Engineer: The target is the Clp protease protein ClpS from Cytophagia: MRLSYKEQESVDVLEEVVEEDLCDLVVFNDDVNTFEHVINILMKVCKHSAEQAEQCTLLIHYKGKCTVKHGSFTELRPMCESILDAGITATVM

The starting nanobody, numbered sequentially, is: QVQLQESGGGLVQAGGSLTLSCAVSGLSLRYAVVGWFRQAPGKEREFVAAIQAILRKTYYTDSVKGRFTISRDNAKNTVFLQMNSLKPEDTAVYYCAAAKLKLRDGVSDPSEYDYWGQGTQVTVSS

Predicted starting complex, target first:
């Protein structure tokens, strides 16, 4: 009678061969948010430096939108949800 | 917690100059809009000038263009209004006002400003 076995899982890593499409996280201008709030959220959620967040926020103001992050949909979706929860209009495209 | 304190008002002869100061505490000027308004006796409060620091924009009502200059000193967290070529019709109580800068533009409506100073009297004699 064997008293112990070491279970070994064979790991097939074929899933890692499939690359996800590169997406953009885009933030849009609105009439209610302050520069300071948008800057703080971009720093917190997108890990922007203060300078990056300011530049993006200026683009949002002057051009109506700014791409604030590039990445896979899986990476960007929770970031987009956090920005939306902060009351800022955003989408992954 | 945000306070605005005007200074520099007084009596001046027509054609003279005066500099108003607005010291701001509790609010960073970089992400603020600061405006000057004035109110003469029996009149409504009217827009004079504003500055949006991060946007590097200044605004003036038509009657003061070329005579008044708004500026800031971020190290002192202070806004200035340089008033040149003063006229008797410039006589008023001058108020400093501020708000956190919003993504939309809008500087001339008093309802857009959340914080107000107590005012400083400017009197221009003929």
């Amino acid at each position: 009678m064997r008293l112990s076995y070491k279970e070994q899982e064979s790991v097939d890593v074929l899933e890692e061969v499939v690359e996800e499409d590169l997406c953009d996280l885009v933030v849009f201008n609105d009439d209610v948010n302050t520069f300071e709030h948008v800057i703080n959220i971009l720093m917190k959620v997108c890990k922007h430096s203060a300078e990056q967040a300011e530049q993006c926020t200026l683009l949002i103001h002057y051009k109506g939108k700014c791409t604030v992050k590039h990445g896979s949909f899986t990476e960007l979706r929770p970031m987009c949800e956090s920005i939306l929860d902060a009351g800022i209009t955003a989408t992954v495209m | 917690q945000v306070q605005l304190q005007e200074s520099g008002g007084g009596l001046v002869q027509a054609g003279g100059s005066l500099t108003l100061s607005c010291a701001v505490s509790g609010l960073s000027l970089r992400y603020a809009v600061v405006g000057w308004f004035r109110q003469a006796p029996g009149k409504e409060r009217e827009f004079v000038a504003a500055i949006q620091a991060i946007l590097r924009k200044t605004y003036y009502t038509d009657s003061v263009k070329g005579r008044f200059t708004i500026s800031r000193d971020n190290a002192k967290n202070t806004v200035f209004l340089q008033m040149n070529s003063l006229k008797p019709e410039d006589t008023a109580v001058y108020y400093c006002a501020a708000a956190k800068l919003k993504l939309r533009d809008g500087v001339s409506d008093p309802s857009e400003y959340d914080y107000w100073g107590q005012g400083t009297q400017v009197t221009v004699s003929s």

Analyst: All structures and binding effects here are computed predictions, not measurements.

Engineer: Take Gln52Glu+Leu101Met. In CDR2, Gln52 has no steady contact; in CDR3, Leu101 packs against target Phe35 and hydrogen-bonds to it backbone to backbone. Is this variant better, worse or the same as the starting reference?

Analyst: Predicted to be worse. Met101 keeps both interactions and Glu52 finds no partner. Binder Leu55 loses target Phe35 while Tyr31 gains it, so the contacts offer no clear cause.

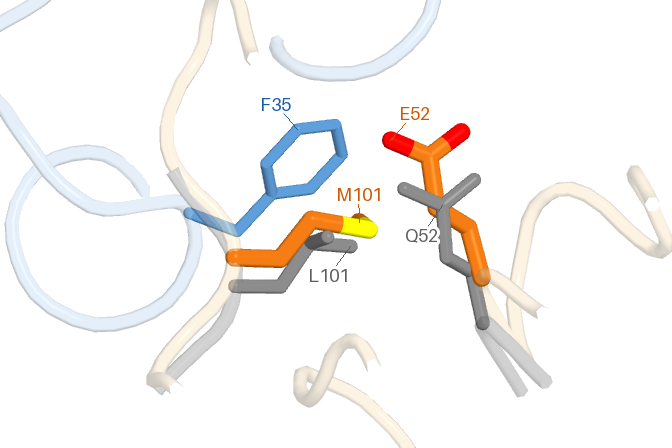
Gln52Glu+Leu101Met with target Phe35; old side chains are gray, new ones orange and target residues blue. Only one of the repeated predictions is pictured each time, with dashes for its possible hydrogen bonds; the text goes by what most predictions agree on, which may be fewer bonds.

Engineer: In CDR2, Leu55 rests on target Phe35, His61 and Tyr62, and Lys57 on Tyr62. Give the expected outcome of Leu55Arg+Lys57Asn.

Analyst: Likely much impaired. Asn57 hydrogen-bonds to target Tyr62, but Arg55 trades Phe35 and His61 for Leu58. This largely nonpolar patch may suit leucine better than a charged side chain.

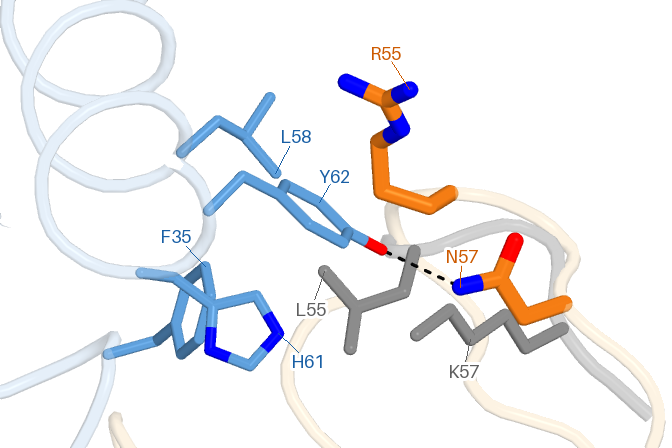
Leu55Arg+Lys57Asn with target Phe35, Leu58, His61 and Tyr62.

Engineer: Ser28Tyr+Val33Ile+Ala53Val changes CDR1 and CDR2 residues without steady target contacts. Is it a weaker or stronger partner?

Analyst: Stronger, the prediction suggests, and it becomes the reference. The new residues make no steady contacts either, though binder Lys100 gains packing on target Glu36 and Lys57 leaves Tyr62. The larger side chains may shape the loops.

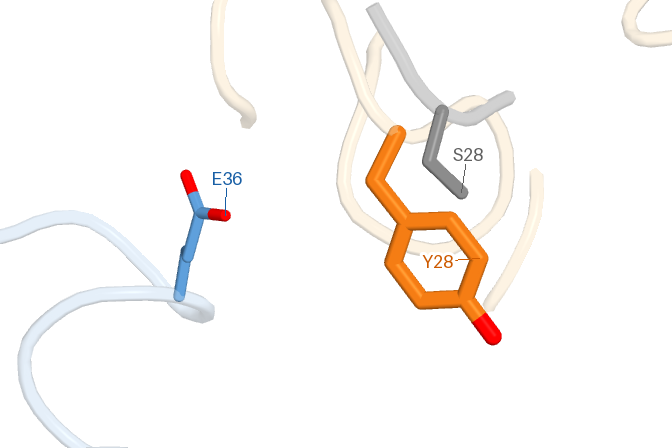
Ser28Tyr with target Glu36.

Engineer: Leu101 still holds target Phe35, while Asp105 in CDR3 has no steady partner. Is Leu101Met+Asp105Tyr better, worse or the same?

Analyst: Far worse, as modelled. Met101 preserves the Phe35 interactions and Tyr105 stays off the target. Binder Arg104 even gains a salt bridge to target Asp31, leaving the drop unexplained.

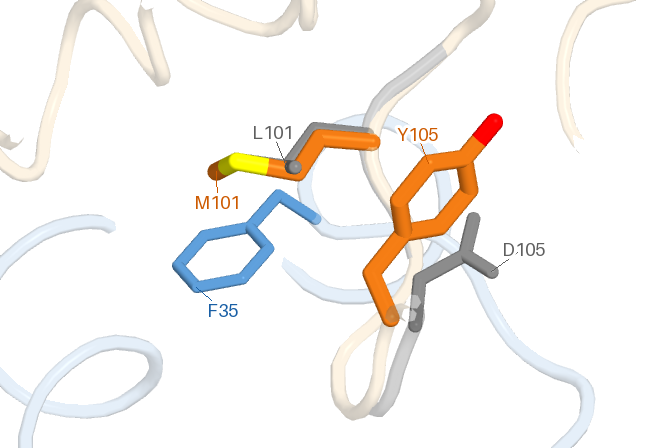
Leu101Met+Asp105Tyr with target Phe35.

Engineer: What is expected of Gln52Glu+Leu101Met on this reference, with Gln52 unengaged and Leu101 on target Phe35?

Analyst: Likely impaired. Glu52 has no partner and Met101 keeps leucine's contacts. Binder Leu55 loses packing on target Phe35, and Lys100 on Glu36, which may contribute.

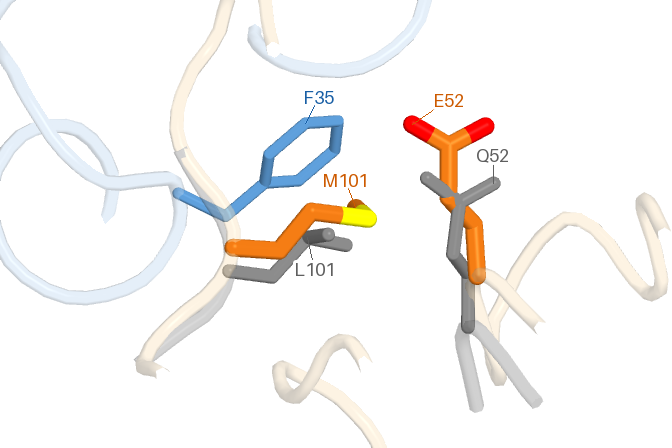
Gln52Glu+Leu101Met with target Phe35.

Engineer: In CDR3, Lys102 grazes target Val32 through Phe35, and Arg104 lies against Asn29, Asp30 and Asp31. Is Lys102Arg+Arg104Val weaker or stronger?

Analyst: Neither, by prediction, so the reference stays. Arg102 remains peripheral, and Val104 retains only target Asp31. Arginine at 104 seems dispensable in this pairing.

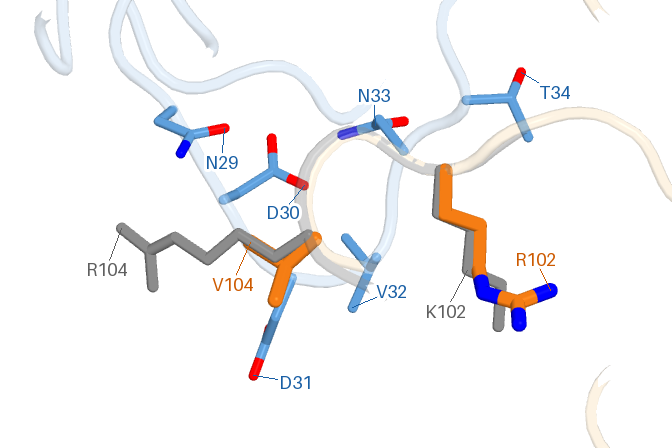
Lys102Arg+Arg104Val with target Asn29 through Thr34.

Engineer: Neither Leu29 in CDR1 nor Gly106 in CDR3 steadily touches the target. Is Leu29Phe+Gly106Arg better, worse or the same?

Analyst: Predicted to be better, and both mutations carry forward. Neither makes steady contact, but binder Tyr31 gains target Phe35 and Leu103 gains Val38, while Lys100 loses its packing and salt bridge with Glu36. Added nonpolar packing may outweigh that loss.

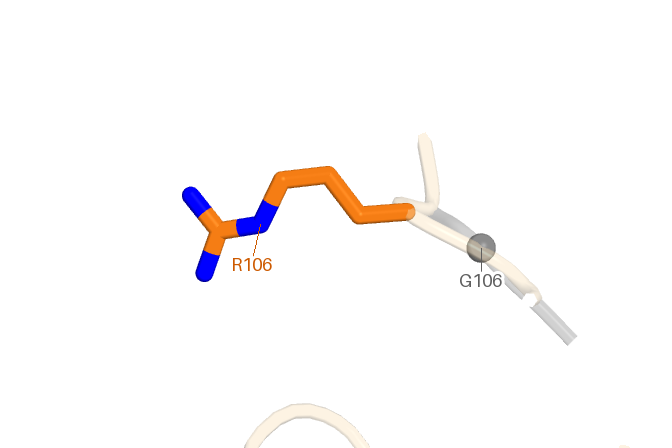
Gly106Arg, with no target residue close enough to draw.

Engineer: Ile54 in CDR2 packs against target Phe35 and Glu54, while Lys102 skims Asp31 through Phe35. Give the expected outcome of Ile54Leu+Lys102Ile.

Analyst: Likely much impaired. Leu54 adds target Leu58 and Ile102 still only skims. Binder Leu103 loses target Val38 and Arg104 loses Asp30, hinting at a shifted CDR3, but these changes hardly explain so large a drop.

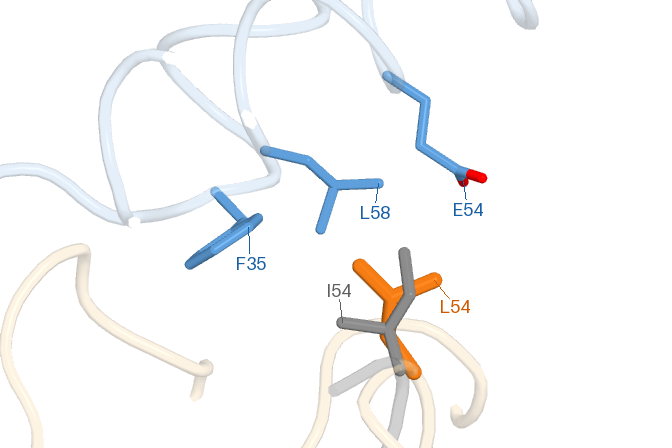
Ile54Leu with target Phe35, Glu54 and Leu58.

Engineer: Next is Lys102Tyr+Leu103His+Arg104His. Lys102 touches lightly, and Arg104 meets target Asp30 and Asp31. Leu103 nestles among target Asn29, Asp30, Asn33, Phe35, Val38 and Ile60, its backbone hydrogen-bonding to Asn33 and His61. Weaker or stronger?

Analyst: Much weaker, the model suggests, with no reliable binding pose. Polar histidine may fit poorly in leucine's partly hydrophobic pocket, though the mutations cannot be separated.

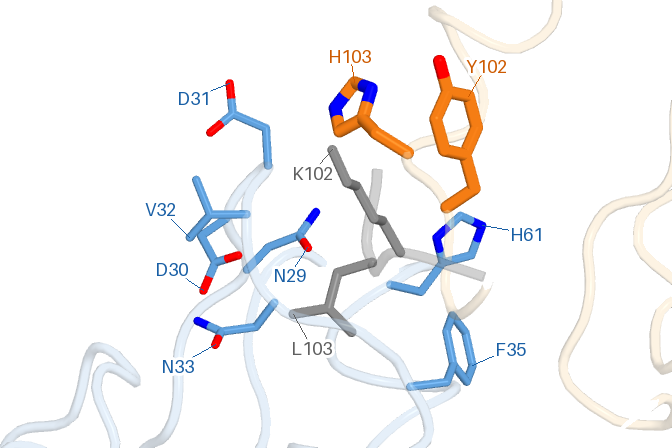
Lys102Tyr and Leu103His overlaid on the reference pose, with target Asn29 through Asn33, Phe35 and His61.

Engineer: With Ile54 on target Phe35 and Glu54, and Leu103 in that pocket, is Ile54Pro+Leu103Ile better, worse or the same?

Analyst: Predicted to be far worse. Ile103 keeps the backbone hydrogen bonds and much of the packing, but Pro54 loses steady contact and binder Tyr31 leaves target Phe35. Proline may distort CDR2.

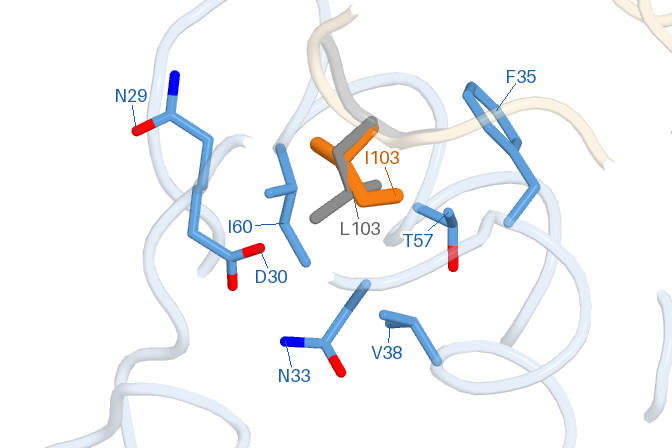
Leu103Ile with target residues including Asn33, Phe35, Val38 and Ile60.

Engineer: Tyr31 in CDR1 covers target Phe35, Glu36, Ile39 and Glu54, hydrogen-bonding to the last. Leu55 meets target Phe35, His61 and Tyr62. What is expected of Tyr31Asn+Leu55Lys?

Analyst: Likely severely impaired, with no dependable pose. Both mutations put polar side chains against the target's helices, probably sacrificing hydrophobic packing.

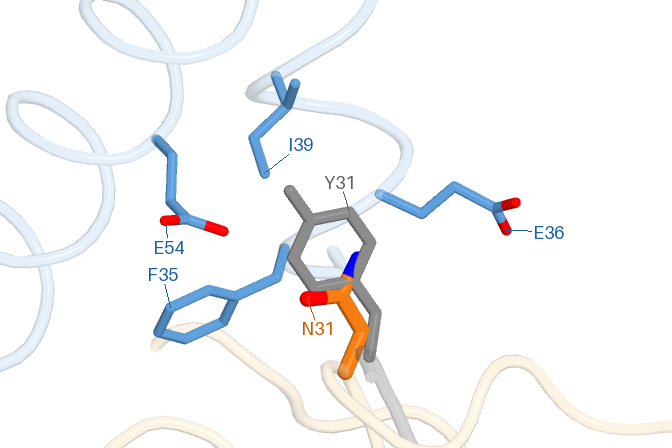
Tyr31Asn with target Phe35, Glu36, Ile39 and Glu54.

Engineer: Arg30 in CDR1 forms a salt bridge with target Glu54, and Leu103 occupies its pocket. Is Arg30Glu+Leu103Phe weaker or stronger?

Analyst: Weaker, by prediction. Glu30 loses the bridge and may be repelled by target Glu54. Phe103 reaches target Thr34 and Thr57 but loses the backbone hydrogen bond to His61. Either change could be responsible.

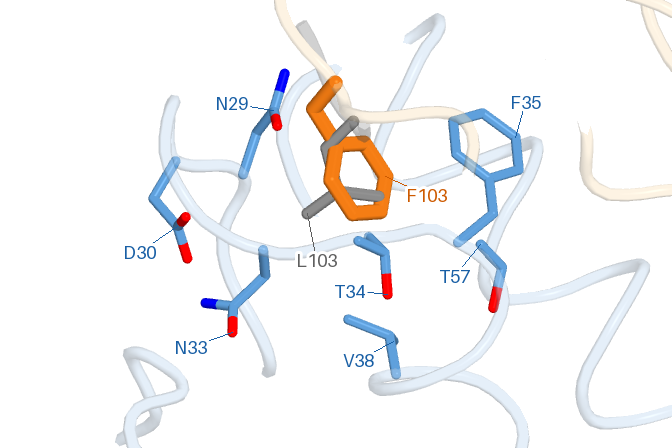
Leu103Phe with target residues including Asn33, Thr34, Phe35 and Thr57.

Engineer: Tyr31, Ile54 and Leu101 all touch target Phe35, and the first two also meet Glu54. Is Tyr31Arg+Ile54Leu+Leu101Ala better, worse or the same?

Analyst: Far worse, as modelled. Arg31 keeps only target Glu36 and Ile39, Leu54 only Glu54, and Ala101 only the backbone hydrogen bond. All stop packing on Phe35, a plausible cause.

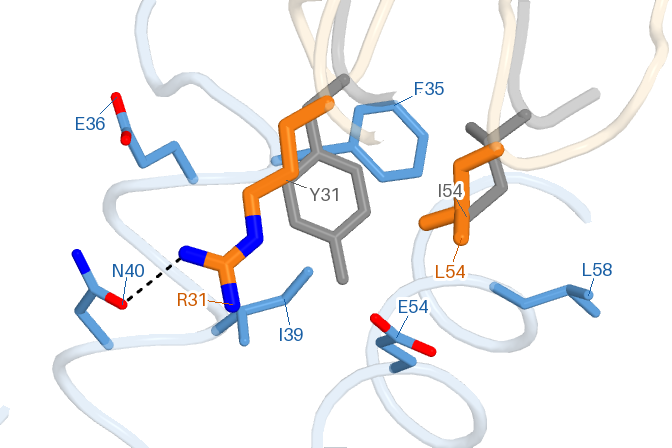
Tyr31Arg and Ile54Leu with target Phe35, Glu36, Ile39, Asn40, Glu54 and Leu58.

Engineer: Gln52 still lacks a partner, and Leu101 holds target Phe35. Give the expected outcome of Gln52Glu+Leu101Met on the current reference.

Analyst: Likely improved, making it the new reference. Glu52 now packs against and hydrogen-bonds to target His61 and Tyr62, and Met101 adds His61. Binder Ile54 and Leu55 gain target Leu58, though Ile54 and Leu103 leave Phe35, and Leu55 leaves His61. This pair fares worse before Leu29Phe+Gly106Arg, so those mutations may enable the arrangement.

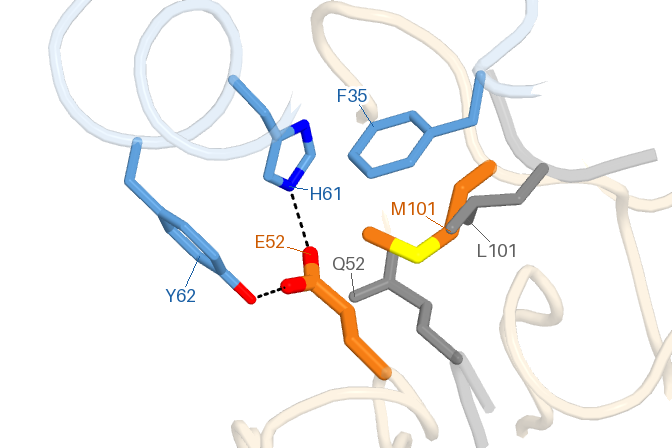
Gln52Glu+Leu101Met with target Phe35, His61 and Tyr62.

Engineer: Arg30 pairs with target Glu54, and Met101 touches Phe35 and His61. Lys102 now packs along target Asp31 through Thr34, its backbone hydrogen-bonding to His61. Is Arg30Tyr+Met101Asn+Lys102Thr weaker or stronger?

Analyst: Predicted to be much weaker, without a trustworthy pose. Removing the salt bridge's charge while shortening both CDR3 side chains probably costs too much contact.

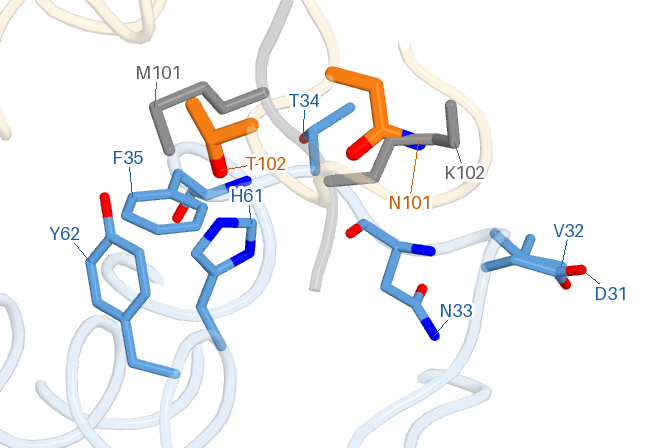
Met101Asn and Lys102Thr overlaid on the reference pose, with target Asp31 through Phe35, His61 and Tyr62.

Engineer: Met101 lies against target Phe35 and His61. Arg104 packs on target Asp30 and Asp31, with a backbone hydrogen bond to Asp30. Is Met101Arg+Arg104Glu better, worse or the same?

Analyst: Far worse, the prediction says, and no convincing pose emerges. Arg101 would bring charge to a hydrophobic contact, and Glu104 would face the target's aspartates. Either could hurt.

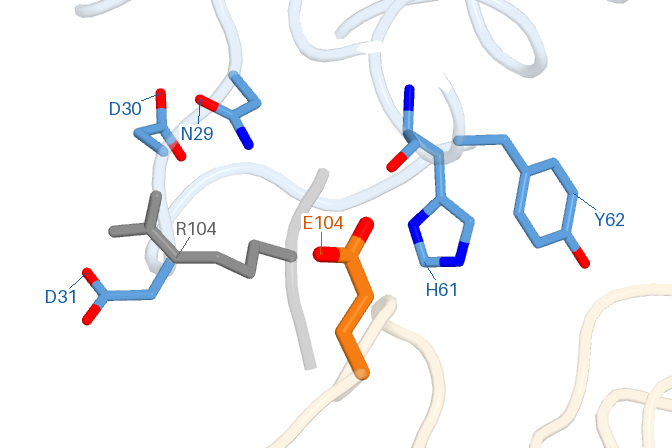
Arg104Glu overlaid on the reference pose, with target Asn29, Asp30, Asp31, His61 and Tyr62.

Engineer: Tyr31 spans target Phe35, Glu36, Ile39 and Glu54, and Leu103 sits among Asn29, Asp30, Asn33, Val38 and Ile60. What is expected of Tyr31Lys+Leu103Trp?

Analyst: Likely much impaired, again with an uncertain pose. Lysine lacks tyrosine's broad ring, and tryptophan may overfill the pocket.

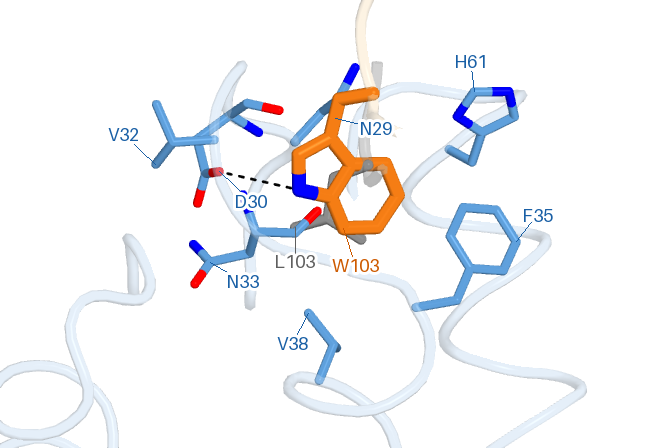
Leu103Trp with target residues including Asn29, Asn33, Phe35, Val38 and His61.

Engineer: Which design is best overall?

Analyst: The one carrying Ser28Tyr+Leu29Phe+Val33Ile+Gln52Glu+Ala53Val+Leu101Met+Gly106Arg. It is predicted to bind far better than the start, with a confidently modelled interface where binder Arg106 also forms a salt bridge to target Asp31. Its sequence is: QVQLQESGGGLVQAGGSLTLSCAVSGLYFRYAIVGWFRQAPGKEREFVAAIEVILRKTYYTDSVKGRFTISRDNAKNTVFLQMNSLKPEDTAVYYCAAAKMKLRDRVSDPSEYDYWGQGTQVTVSS

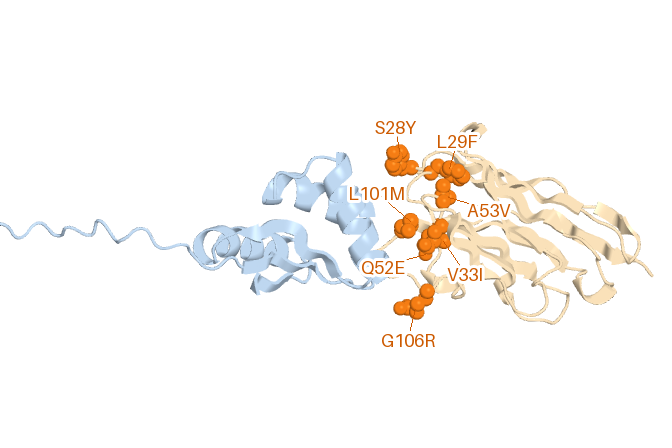
The final complex, with target pale blue, binder pale orange and mutated side chains as orange spheres.

Engineer: What does this target want from a binder?

Analyst: The predictions favor leucine at binder 103, filling the pocket by target Val38 and Ile60 while its backbone bonds to Asn33 and His61. They favor Tyr31 and leucine or methionine at 101 against target Phe35, with hydrophobic Ile54 and Leu55 near Leu58. Binder Arg30 and Arg106 complement target Glu54 and Asp31, and Lys102 lines the neighboring loop. Glu52 can hydrogen-bond to target His61 and Tyr62, but only in a suitable background.

Variants predicted to suffer argue against polar or charged replacements at binder 31, 55 and 101, proline at 54, aromatic rings at 103, and acids at 30 or 104. Because the mutations come in combinations, each of those individual preferences is an inference.